# Nanobody substitutions at a helical site on Ralstonia pickettii FliJ

A lone tryptophan sits among the leucines, glutamines and charged side chains of this helical site on the flagellar protein FliJ from Ralstonia pickettii. The binder is a 122-residue nanobody. All structures and binding effects described here are computed, and none has been measured.

Target sequence: MDELLRALASLQRSVVETETGLERLRAQYKDQSRAAADAAKMRLDVNAYRQGLRWLTALQAVMQEENAKLQALLEERVEVQAAYVTQQQKLDAMDQHRDDCIADYALEQSRRASAQADQDWIMRQGQPMLGADV

Starting nanobody: QVQLQESGGGLVQAGGSLRLSCAASGNTSGILLTGWYRQAPGKEREFVAGITRGGTTDYADSVKGRFTISRDNAKNTVYLQMNSLKPEDTAVYYCAVADRDDLTVSNGYSYWGQGTQVTVSS

Here is the predicted structure of the unmutated complex.
Amino acid sequence: MDELLRALASLQRSVVETETGLERLRAQYKDQSRAAADAAKMRLDVNAYRQGLRWLTALQAVMQEENAKLQALLEERVEVQAAYVTQQQKLDAMDQHRDDCIADYALEQSRRASAQADQDWIMRQGQPMLGADV
Amino acid sequence: QVQLQESGGGLVQAGGSLRLSCAASGNTSGILLTGWYRQAPGKEREFVAGITRGGTTDYADSVKGRFTISRDNAKNTVYLQMNSLKPEDTAVYYCAVADRDDLTVSNGYSYWGQGTQVTVSS
């Protein structure tokens, strides 16, 4: 049980780190795209413009890879969550069986007590004399 | 937070080979992209090769077919195998990494190495 919870915690940290990284990459891509568009309008050095485009291409490749990593992490989290739920259901079933056994024992003890009381009543009624004194 | 240590430069005859290494240490879990750049005297720094965390590679046209970039994840080291070297490959070679937590506005590389000299004699 503790192993599954630790795995979920680790997966959640990885998901958050990857999502945060993607957000930063998207912001940088937007800023660099705007800078490249502005440079084209102002007639800048051809080499600087080409290096800017190469960087944008690298950013796209990295964002695609990080998004694929995120999707794999989310899928793994679903699998681990399902395993955790399954384990919890097994533990609950064991507890229910134990509770059923306890209830059956308590019911049997109640039936024995009632039968004893009925038998005691019968024995008293078999005595023929006396009750008049009272 | 990341330190880069370059090695493998030197003097070599035209047609020869060298292998450059860029060993990363510190908190390397955020490295998304490693690139090699070079700068010859009197020239602007130029891109040579790059490799992403996922293994996607890119090369400058001038080195395609001669240079190969690779990565050893166990050693946190990126290599540049340089074959069929020409005098015009003479430059200081720099490695740089883009770290997801420390991206800069400029070209996005967070950390640069000191550079290693490659000299190709004719």

Numbering runs sequentially along each chain and follows no antibody scheme. In the starting model, the tryptophan, FliJ Trp55, meets binder Leu33 from CDR1 and Ala98 and Tyr109 from CDR3. The binder's CDR2 hydrogen-bonds to FliJ Glu65, while CDR3 reaches Arg24, Leu25 and Gln32. Each candidate carries one or two binder substitutions and is compared with the running best, initially the starting nanobody.

## Thr52Ile

Thr52Ile, in CDR2, makes predicted binding much weaker. The threonine lies against FliJ Val62 and Glu65 and hydrogen-bonds to the glutamate, whereas the candidate cannot be placed reliably. Isoleucine keeps the branched shape but lacks the hydroxyl, so it probably puts a nonpolar group where the carboxylate needs a donor.

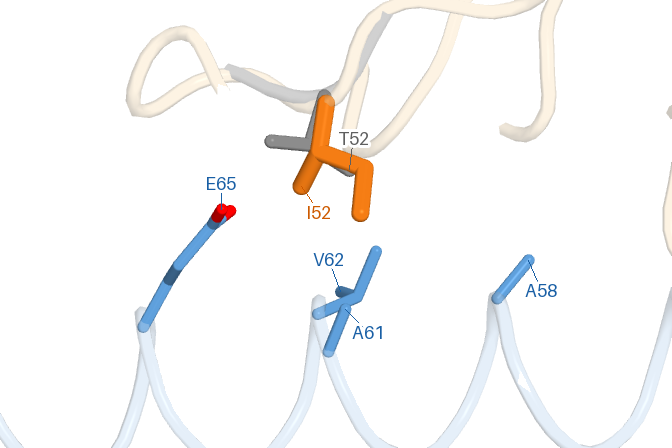
Thr52Ile on the earlier pose near FliJ Ala58, Ala61, Val62 and Glu65, with the old side chain gray, the new one orange and target residues blue. Here and below, any dashes link polar atoms that lie close in one sampled model; only those that persist from model to model count as bonds in the text.

## Asp101Arg

The calculation strongly disfavors Asp101Arg in CDR3. Aspartate forms a salt bridge with FliJ Arg24, and with arginine no dependable complex emerges. In this design, where the ion pair is in use, exchanging attraction for like charges is a plausible cause.

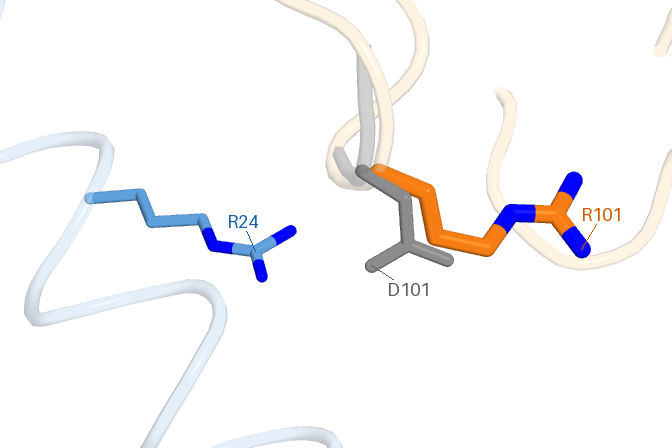
Asp101Arg overlaid on the earlier pose beside FliJ Arg24.

## Leu33Tyr and Tyr59His

With Leu33Tyr in CDR1 and Tyr59His in CDR2, the candidate is expected to be a stronger binder. Leu33 reaches only FliJ Trp55, while tyrosine extends across Ala58 and Val62 as well. Residue 59 just grazes FliJ Arg54 in either form. The broad ring covering more hydrophobic helix surface is the likelier source of the gain, though the pair is not separated. Both substitutions enter the running best.

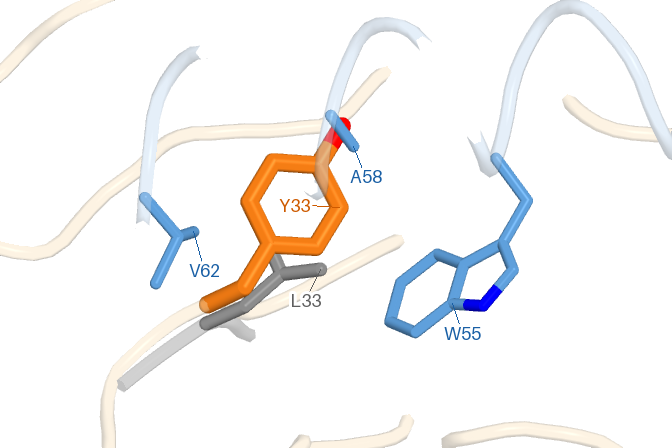
Leu33Tyr with FliJ Trp55, Ala58 and Val62.

## Thr52Arg and Gly54Tyr

Together, Thr52Arg and Gly54Tyr are predicted to destabilize the complex severely. Both original CDR2 residues hydrogen-bond to FliJ Glu65, the glycine through its backbone, and the candidate has no trustworthy pose. Arginine complements glutamate in charge, but two large side chains may leave the loop unable to approach closely.

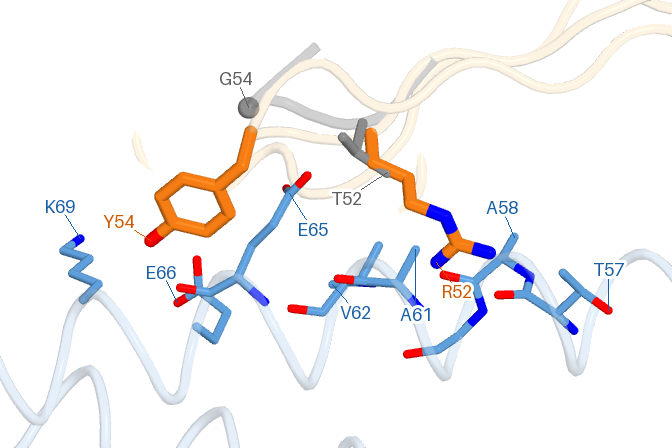
Thr52Arg and Gly54Tyr on the earlier pose, facing the FliJ helix from Thr57 to Lys69, including Glu65.

## Leu103Pro and Val105Ile

The CDR3 pair Leu103Pro and Val105Ile is predicted to be very harmful. In the running best, Leu103 rests on FliJ Leu25, and Val105 touches Asp31 while its backbone bonds to Gln32. The candidate's placement is uncertain. Proline, which restricts the backbone, is the more drastic change, but this pair alone cannot assign the loss.

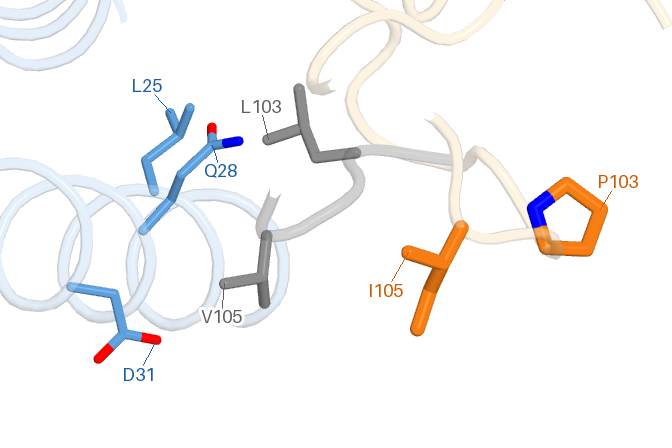
Leu103Pro and Val105Ile on the earlier pose near FliJ Leu25, Gln28 and Asp31.

## Leu103Pro

On its own, Leu103Pro also gives much weaker predicted binding. The nanobody adopts a different pose, and the proline keeps no consistent contact in place of leucine's with FliJ Leu25. This substitution is therefore enough to account for the previous result, perhaps by bending CDR3 away from the helix.

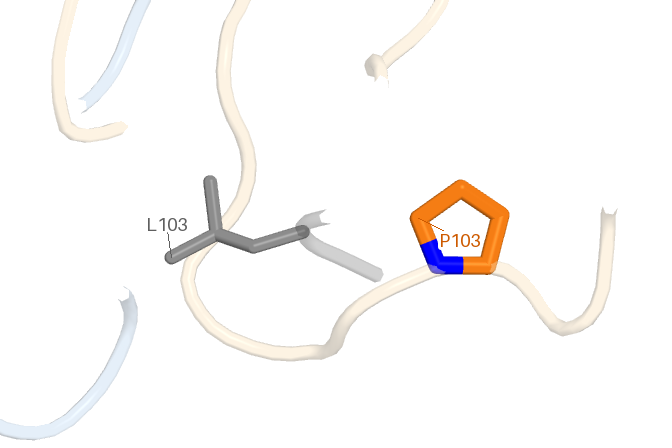
Leu103Pro with the old binder laid onto the new pose, where no FliJ residue is near enough to draw.

## Gly54Asn and Asn107Trp

Gly54Asn in CDR2, combined with Asn107Trp in CDR3, is heavily disfavored by the calculation. Gly54 supplies a backbone bond to FliJ Glu65, and Asn107 only brushes Gln28, Gln32 and Trp55. No reliable new arrangement is found. Either a side chain at 54 or a bulky indole at 107 could crowd the interface.

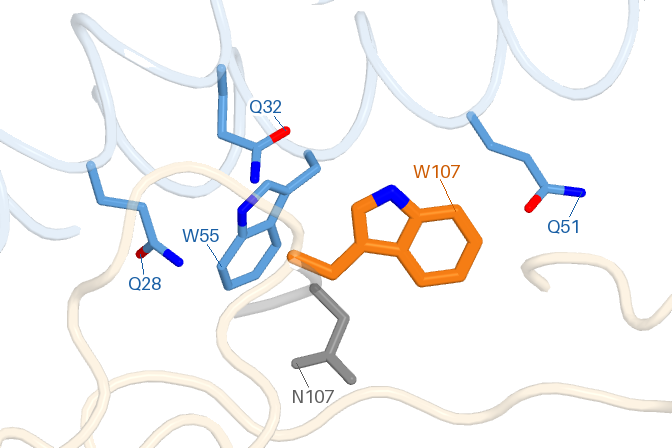
Asn107Trp on the earlier pose among FliJ Gln28, Gln32, Gln51 and Trp55.

## Tyr33Leu and Val105Ala

Predicted binding is weaker with Tyr33Leu and Val105Ala. Back as leucine, binder residue 33 keeps FliJ Trp55 but gives up Ala58 and Val62. Ala105 retains the backbone bond to Gln32 and loses the contact with Asp31. Both smaller side chains cover less of the target, so either may contribute.

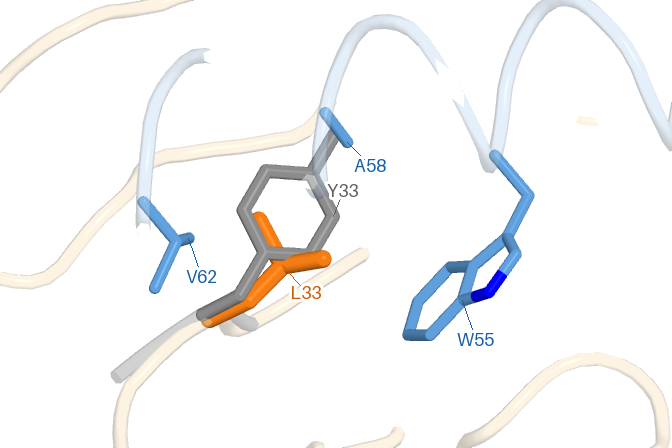
Tyr33Leu beside FliJ Trp55, Ala58 and Val62.

## Leu32Asn and Leu103Val

The candidate carrying Leu32Asn and Leu103Val is expected to be a far weaker binder. In CDR1, Leu32 spans FliJ Leu25, Val62 and Glu66, but asparagine retains only Val62. Val103 slips off Leu25 and skims Gln28. Binder Arg53 also loses its salt bridge to Glu66, along with its unfavorable proximity to Lys69, and binder Thr104 loses its backbone bond to Gln28. A polar amide probably suits the hydrophobic patch under residue 32 poorly, although both substitutions shed contacts here.

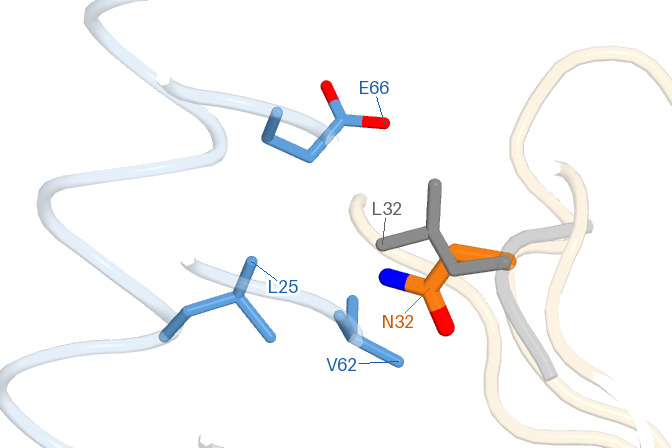
Leu32Asn with FliJ Leu25, Val62 and Glu66.

## Ala98Leu and Val105Ile

Ala98Leu and Val105Ile, both in CDR3, are predicted to stabilize the complex. Alanine hardly reaches FliJ Trp55 in the running best, whereas leucine settles against it, plausibly filling spare room beside the indole. Ile105 has no persistent contact, giving up valine's interactions with Asp31 and Gln32.

Elsewhere, binder Thr52 gains FliJ Ala61, binder Leu32 leaves Leu25, and the salt bridges from Arg53 to FliJ Glu66 and Asp101 to FliJ Arg24 disappear. Better packing at 98 may outweigh these losses, but its share is not isolated. Both substitutions are carried forward.

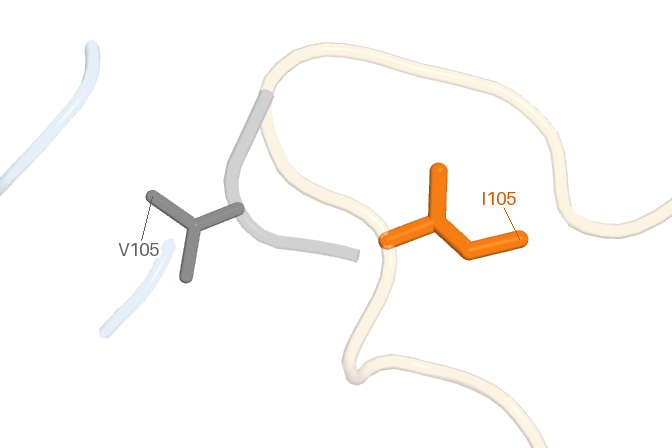
Val105Ile with the old binder laid onto the new pose and no FliJ residue within drawing range.

## Asp101Arg and Asn107Gln

Asp101Arg with Asn107Gln is predicted to be harmless, leaving binding about the same. Asp101 now only grazes FliJ Arg24, and arginine lightly touches Glu17 and Arg24. Residue 107 trades contact with Gln32 for a backbone bond to Gln28. Binder Arg100 gains a salt bridge to FliJ Glu66 and Leu103 reaches Gly21, while binder Thr52 leaves Ala61 and framework Glu44 moves away from the like-charged FliJ Asp45.

The charge reversal may cost less this time because there is no salt bridge at 101 to break, though Gln107 could also compensate. The running best is unchanged.

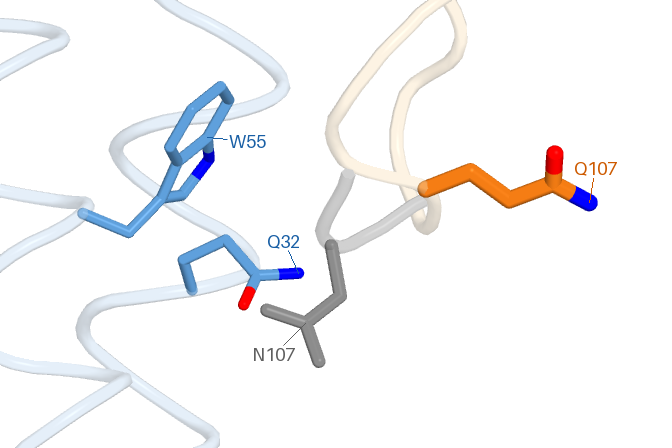
Asn107Gln near FliJ Gln32 and Trp55.

## His59Tyr and Leu98Asn

Predicted binding is far weaker with His59Tyr and Leu98Asn. His59 is marginal to FliJ Arg54, Leu98 lies against Trp55, and the candidate yields no credible pose. Since the starting nanobody accommodates Tyr59, suspicion falls on placing a polar amide against the indole.

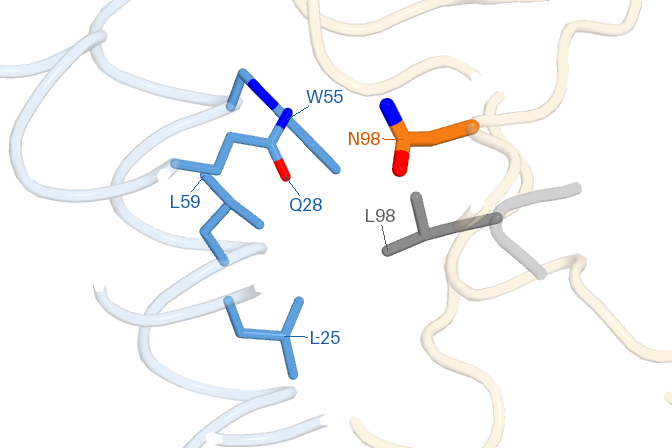
Leu98Asn among FliJ Leu25, Gln28, Trp55 and Leu59.

## Tyr33Phe and Gly108Ile

The calculation strongly disfavors Tyr33Phe paired with Gly108Ile. Tyr33 covers FliJ Trp55, Ala58 and Val62, and Gly108 in CDR3 sits at the fringe of Trp55. The new complex is too uncertain to read. Phenylalanine keeps the ring, so the bulky replacement for glycine may be the greater disturbance, but a role for the tyrosine hydroxyl remains possible.

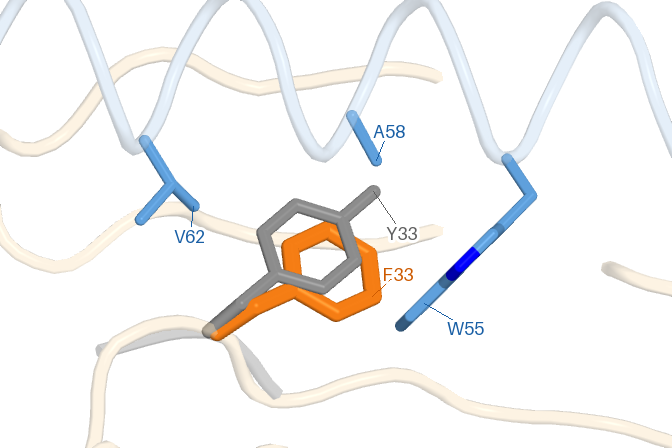
Tyr33Phe on the earlier pose by FliJ Trp55, Ala58 and Val62.

## Gly54Pro

Gly54Pro alone is predicted to destabilize the complex greatly. Glycine's backbone bonds to FliJ Glu65, and the proline candidate finds no convincing placement. Proline has no amide hydrogen to donate and restricts the turn. Taken with the tyrosine and asparagine candidates, this suggests that the loop needs glycine's small size and backbone freedom.

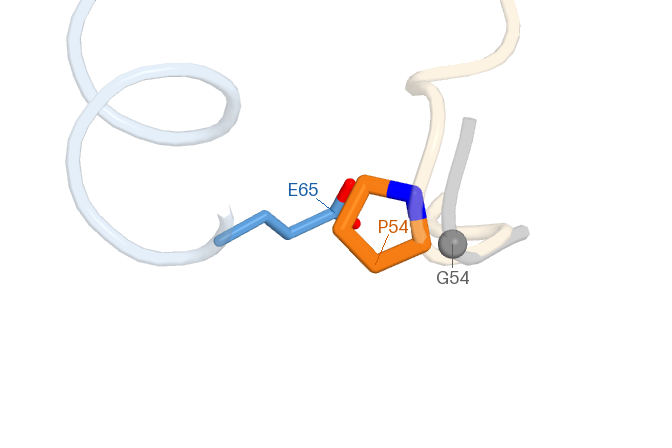
Gly54Pro overlaid on the earlier pose next to FliJ Glu65.

## Tyr33Thr and Leu98Ile

Combining Tyr33Thr with Leu98Ile is expected to give a much weaker binder. Both original residues contact FliJ Trp55, with Tyr33 also covering Ala58 and Val62, and the candidate cannot be docked with confidence. Threonine is probably too short to span that surface, while isoleucine branches nearer the backbone than leucine and may fit differently. Their effects are not separable.

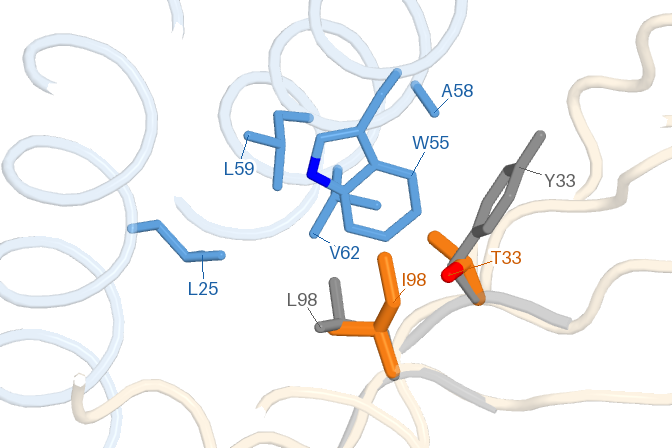
Tyr33Thr and Leu98Ile on the earlier pose with FliJ Leu25, Trp55, Ala58, Leu59 and Val62.

## Leu103Val

By itself, Leu103Val is predicted to be helpful. Valine sits against FliJ Arg24 and Leu25, just as leucine does in the running best. Binder Asp101 gains a backbone bond to Arg24, and Thr52 loses FliJ Ala61. The shorter side chain may let CDR3 settle closer, although the contacts explain the gain only partly. The result points toward Leu32Asn in the earlier pairing, with the caveat that residues 98 and 105 have since changed. Val103 joins the running best.

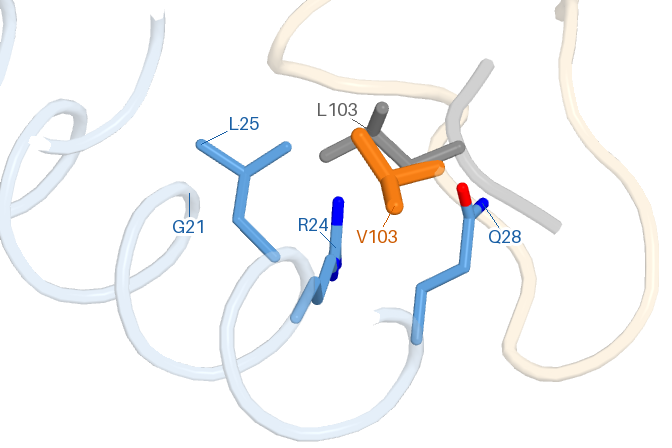
Leu103Val beside FliJ Gly21, Arg24, Leu25 and Gln28.

## Tyr33Met and Ile105Tyr

Tyr33Met and Ile105Tyr make predicted binding weaker. Methionine preserves tyrosine's contacts with FliJ Trp55, Ala58 and Val62. Ile105, which touches Asp31 in the running best, gives way to a tyrosine that only brushes Gln28. Binder Thr52 gains FliJ Val62, Arg100 gains Gly21, and Asp101 recovers its salt bridge to Arg24. These contacts do not clearly explain the decline, which could reflect a flexible chain replacing a flat ring at 33 or a poor fit at 105.

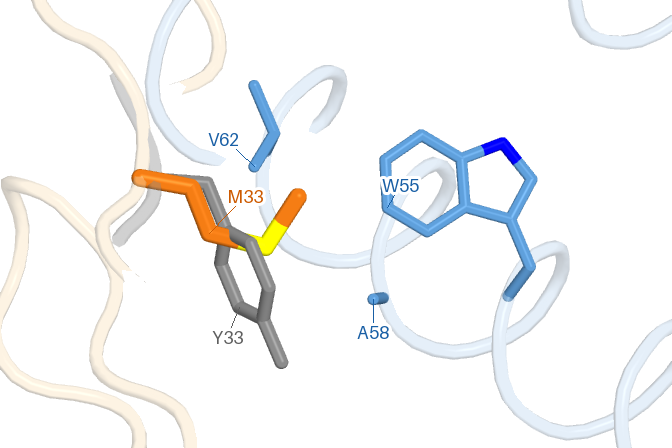
Tyr33Met against FliJ Trp55, Ala58 and Val62.

## Leu98Phe and Arg100Tyr

In CDR3, Leu98Phe with Arg100Tyr is predicted to be very harmful. Phenylalanine reaches beyond FliJ Trp55 to Leu25, Gln28 and Leu59. Tyr100 touches Gly21, losing arginine's packing and salt bridge with Glu17 as well as its like-charge proximity to Lys69. Binder Asp101 swaps its backbone bond to Arg24 for a salt bridge, Val103 leaves Leu25, and Thr104 loses its backbone bond to Gln28. The larger ring may wedge CDR3 outward despite its added contacts, or the missing Glu17 ion pair may matter more.

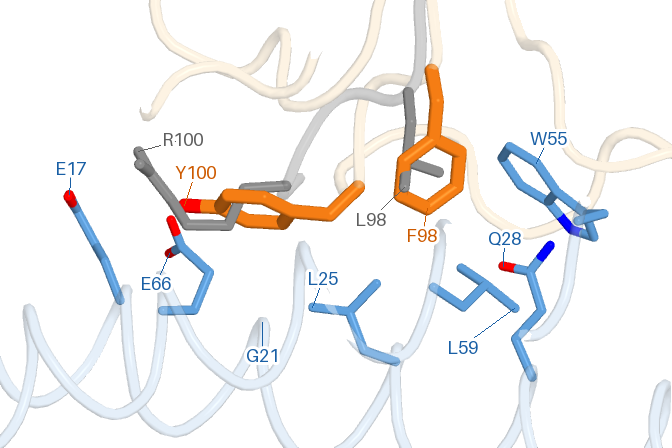
Leu98Phe and Arg100Tyr with FliJ Glu17, Gly21, Leu25, Gln28, Trp55, Leu59 and Glu66.

## The resulting design

The overall best carries Leu33Tyr, Tyr59His, Ala98Leu, Leu103Val and Val105Ile. Its modelled interface is confident, and its predicted binding is much stronger than the starting nanobody's.

Final nanobody: QVQLQESGGGLVQAGGSLRLSCAASGNTSGILYTGWYRQAPGKEREFVAGITRGGTTDHADSVKGRFTISRDNAKNTVYLQMNSLKPEDTAVYYCAVLDRDDVTISNGYSYWGQGTQVTVSS

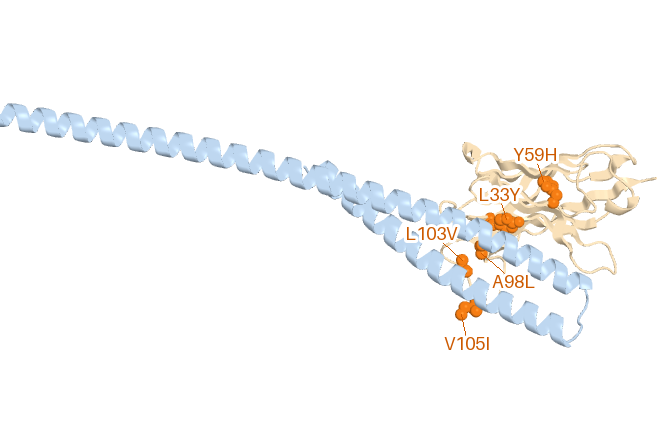
The whole final complex, with FliJ pale blue, the nanobody pale orange and side chains that differ from the start as orange spheres.

## What the predictions favor on FliJ

The predictions favor well-fitted hydrophobic cover around FliJ Trp55. Binder Tyr33 spans Trp55, Ala58 and Val62, while Leu98 and Tyr109 also meet the indole. Leucine appears to be the best size tried at 98, although every substitution at 33 or 98 comes with a partner. Nearby, FliJ Leu25 is best served by nonpolar Leu32 and compact Val103.

FliJ Glu65 calls for a small hydrogen-bonding side chain at binder position 52 and glycine at 54. Along CDR3, the backbone of Asp101, Thr104, Ser106 and Asn107 bonds to FliJ Arg24, Gln28 and Gln32, so loop shape probably matters as much as side-chain chemistry. The final model also sets binder Phe47 and Asp58 against FliJ Arg54, neither tested by substitution, and pairs binder Arg100 with FliJ Glu17. The salt bridge at 101 appears dispensable in later designs, and His59 and Ile105 have no separately established benefit.

The calculations argue most directly against proline at 54 or 103 and isoleucine at 52. Paired substitutions also caution against polar residues at 32 and 98 and added bulk at 52, 54 and 108, as well as large rings at 98, 105 and 107.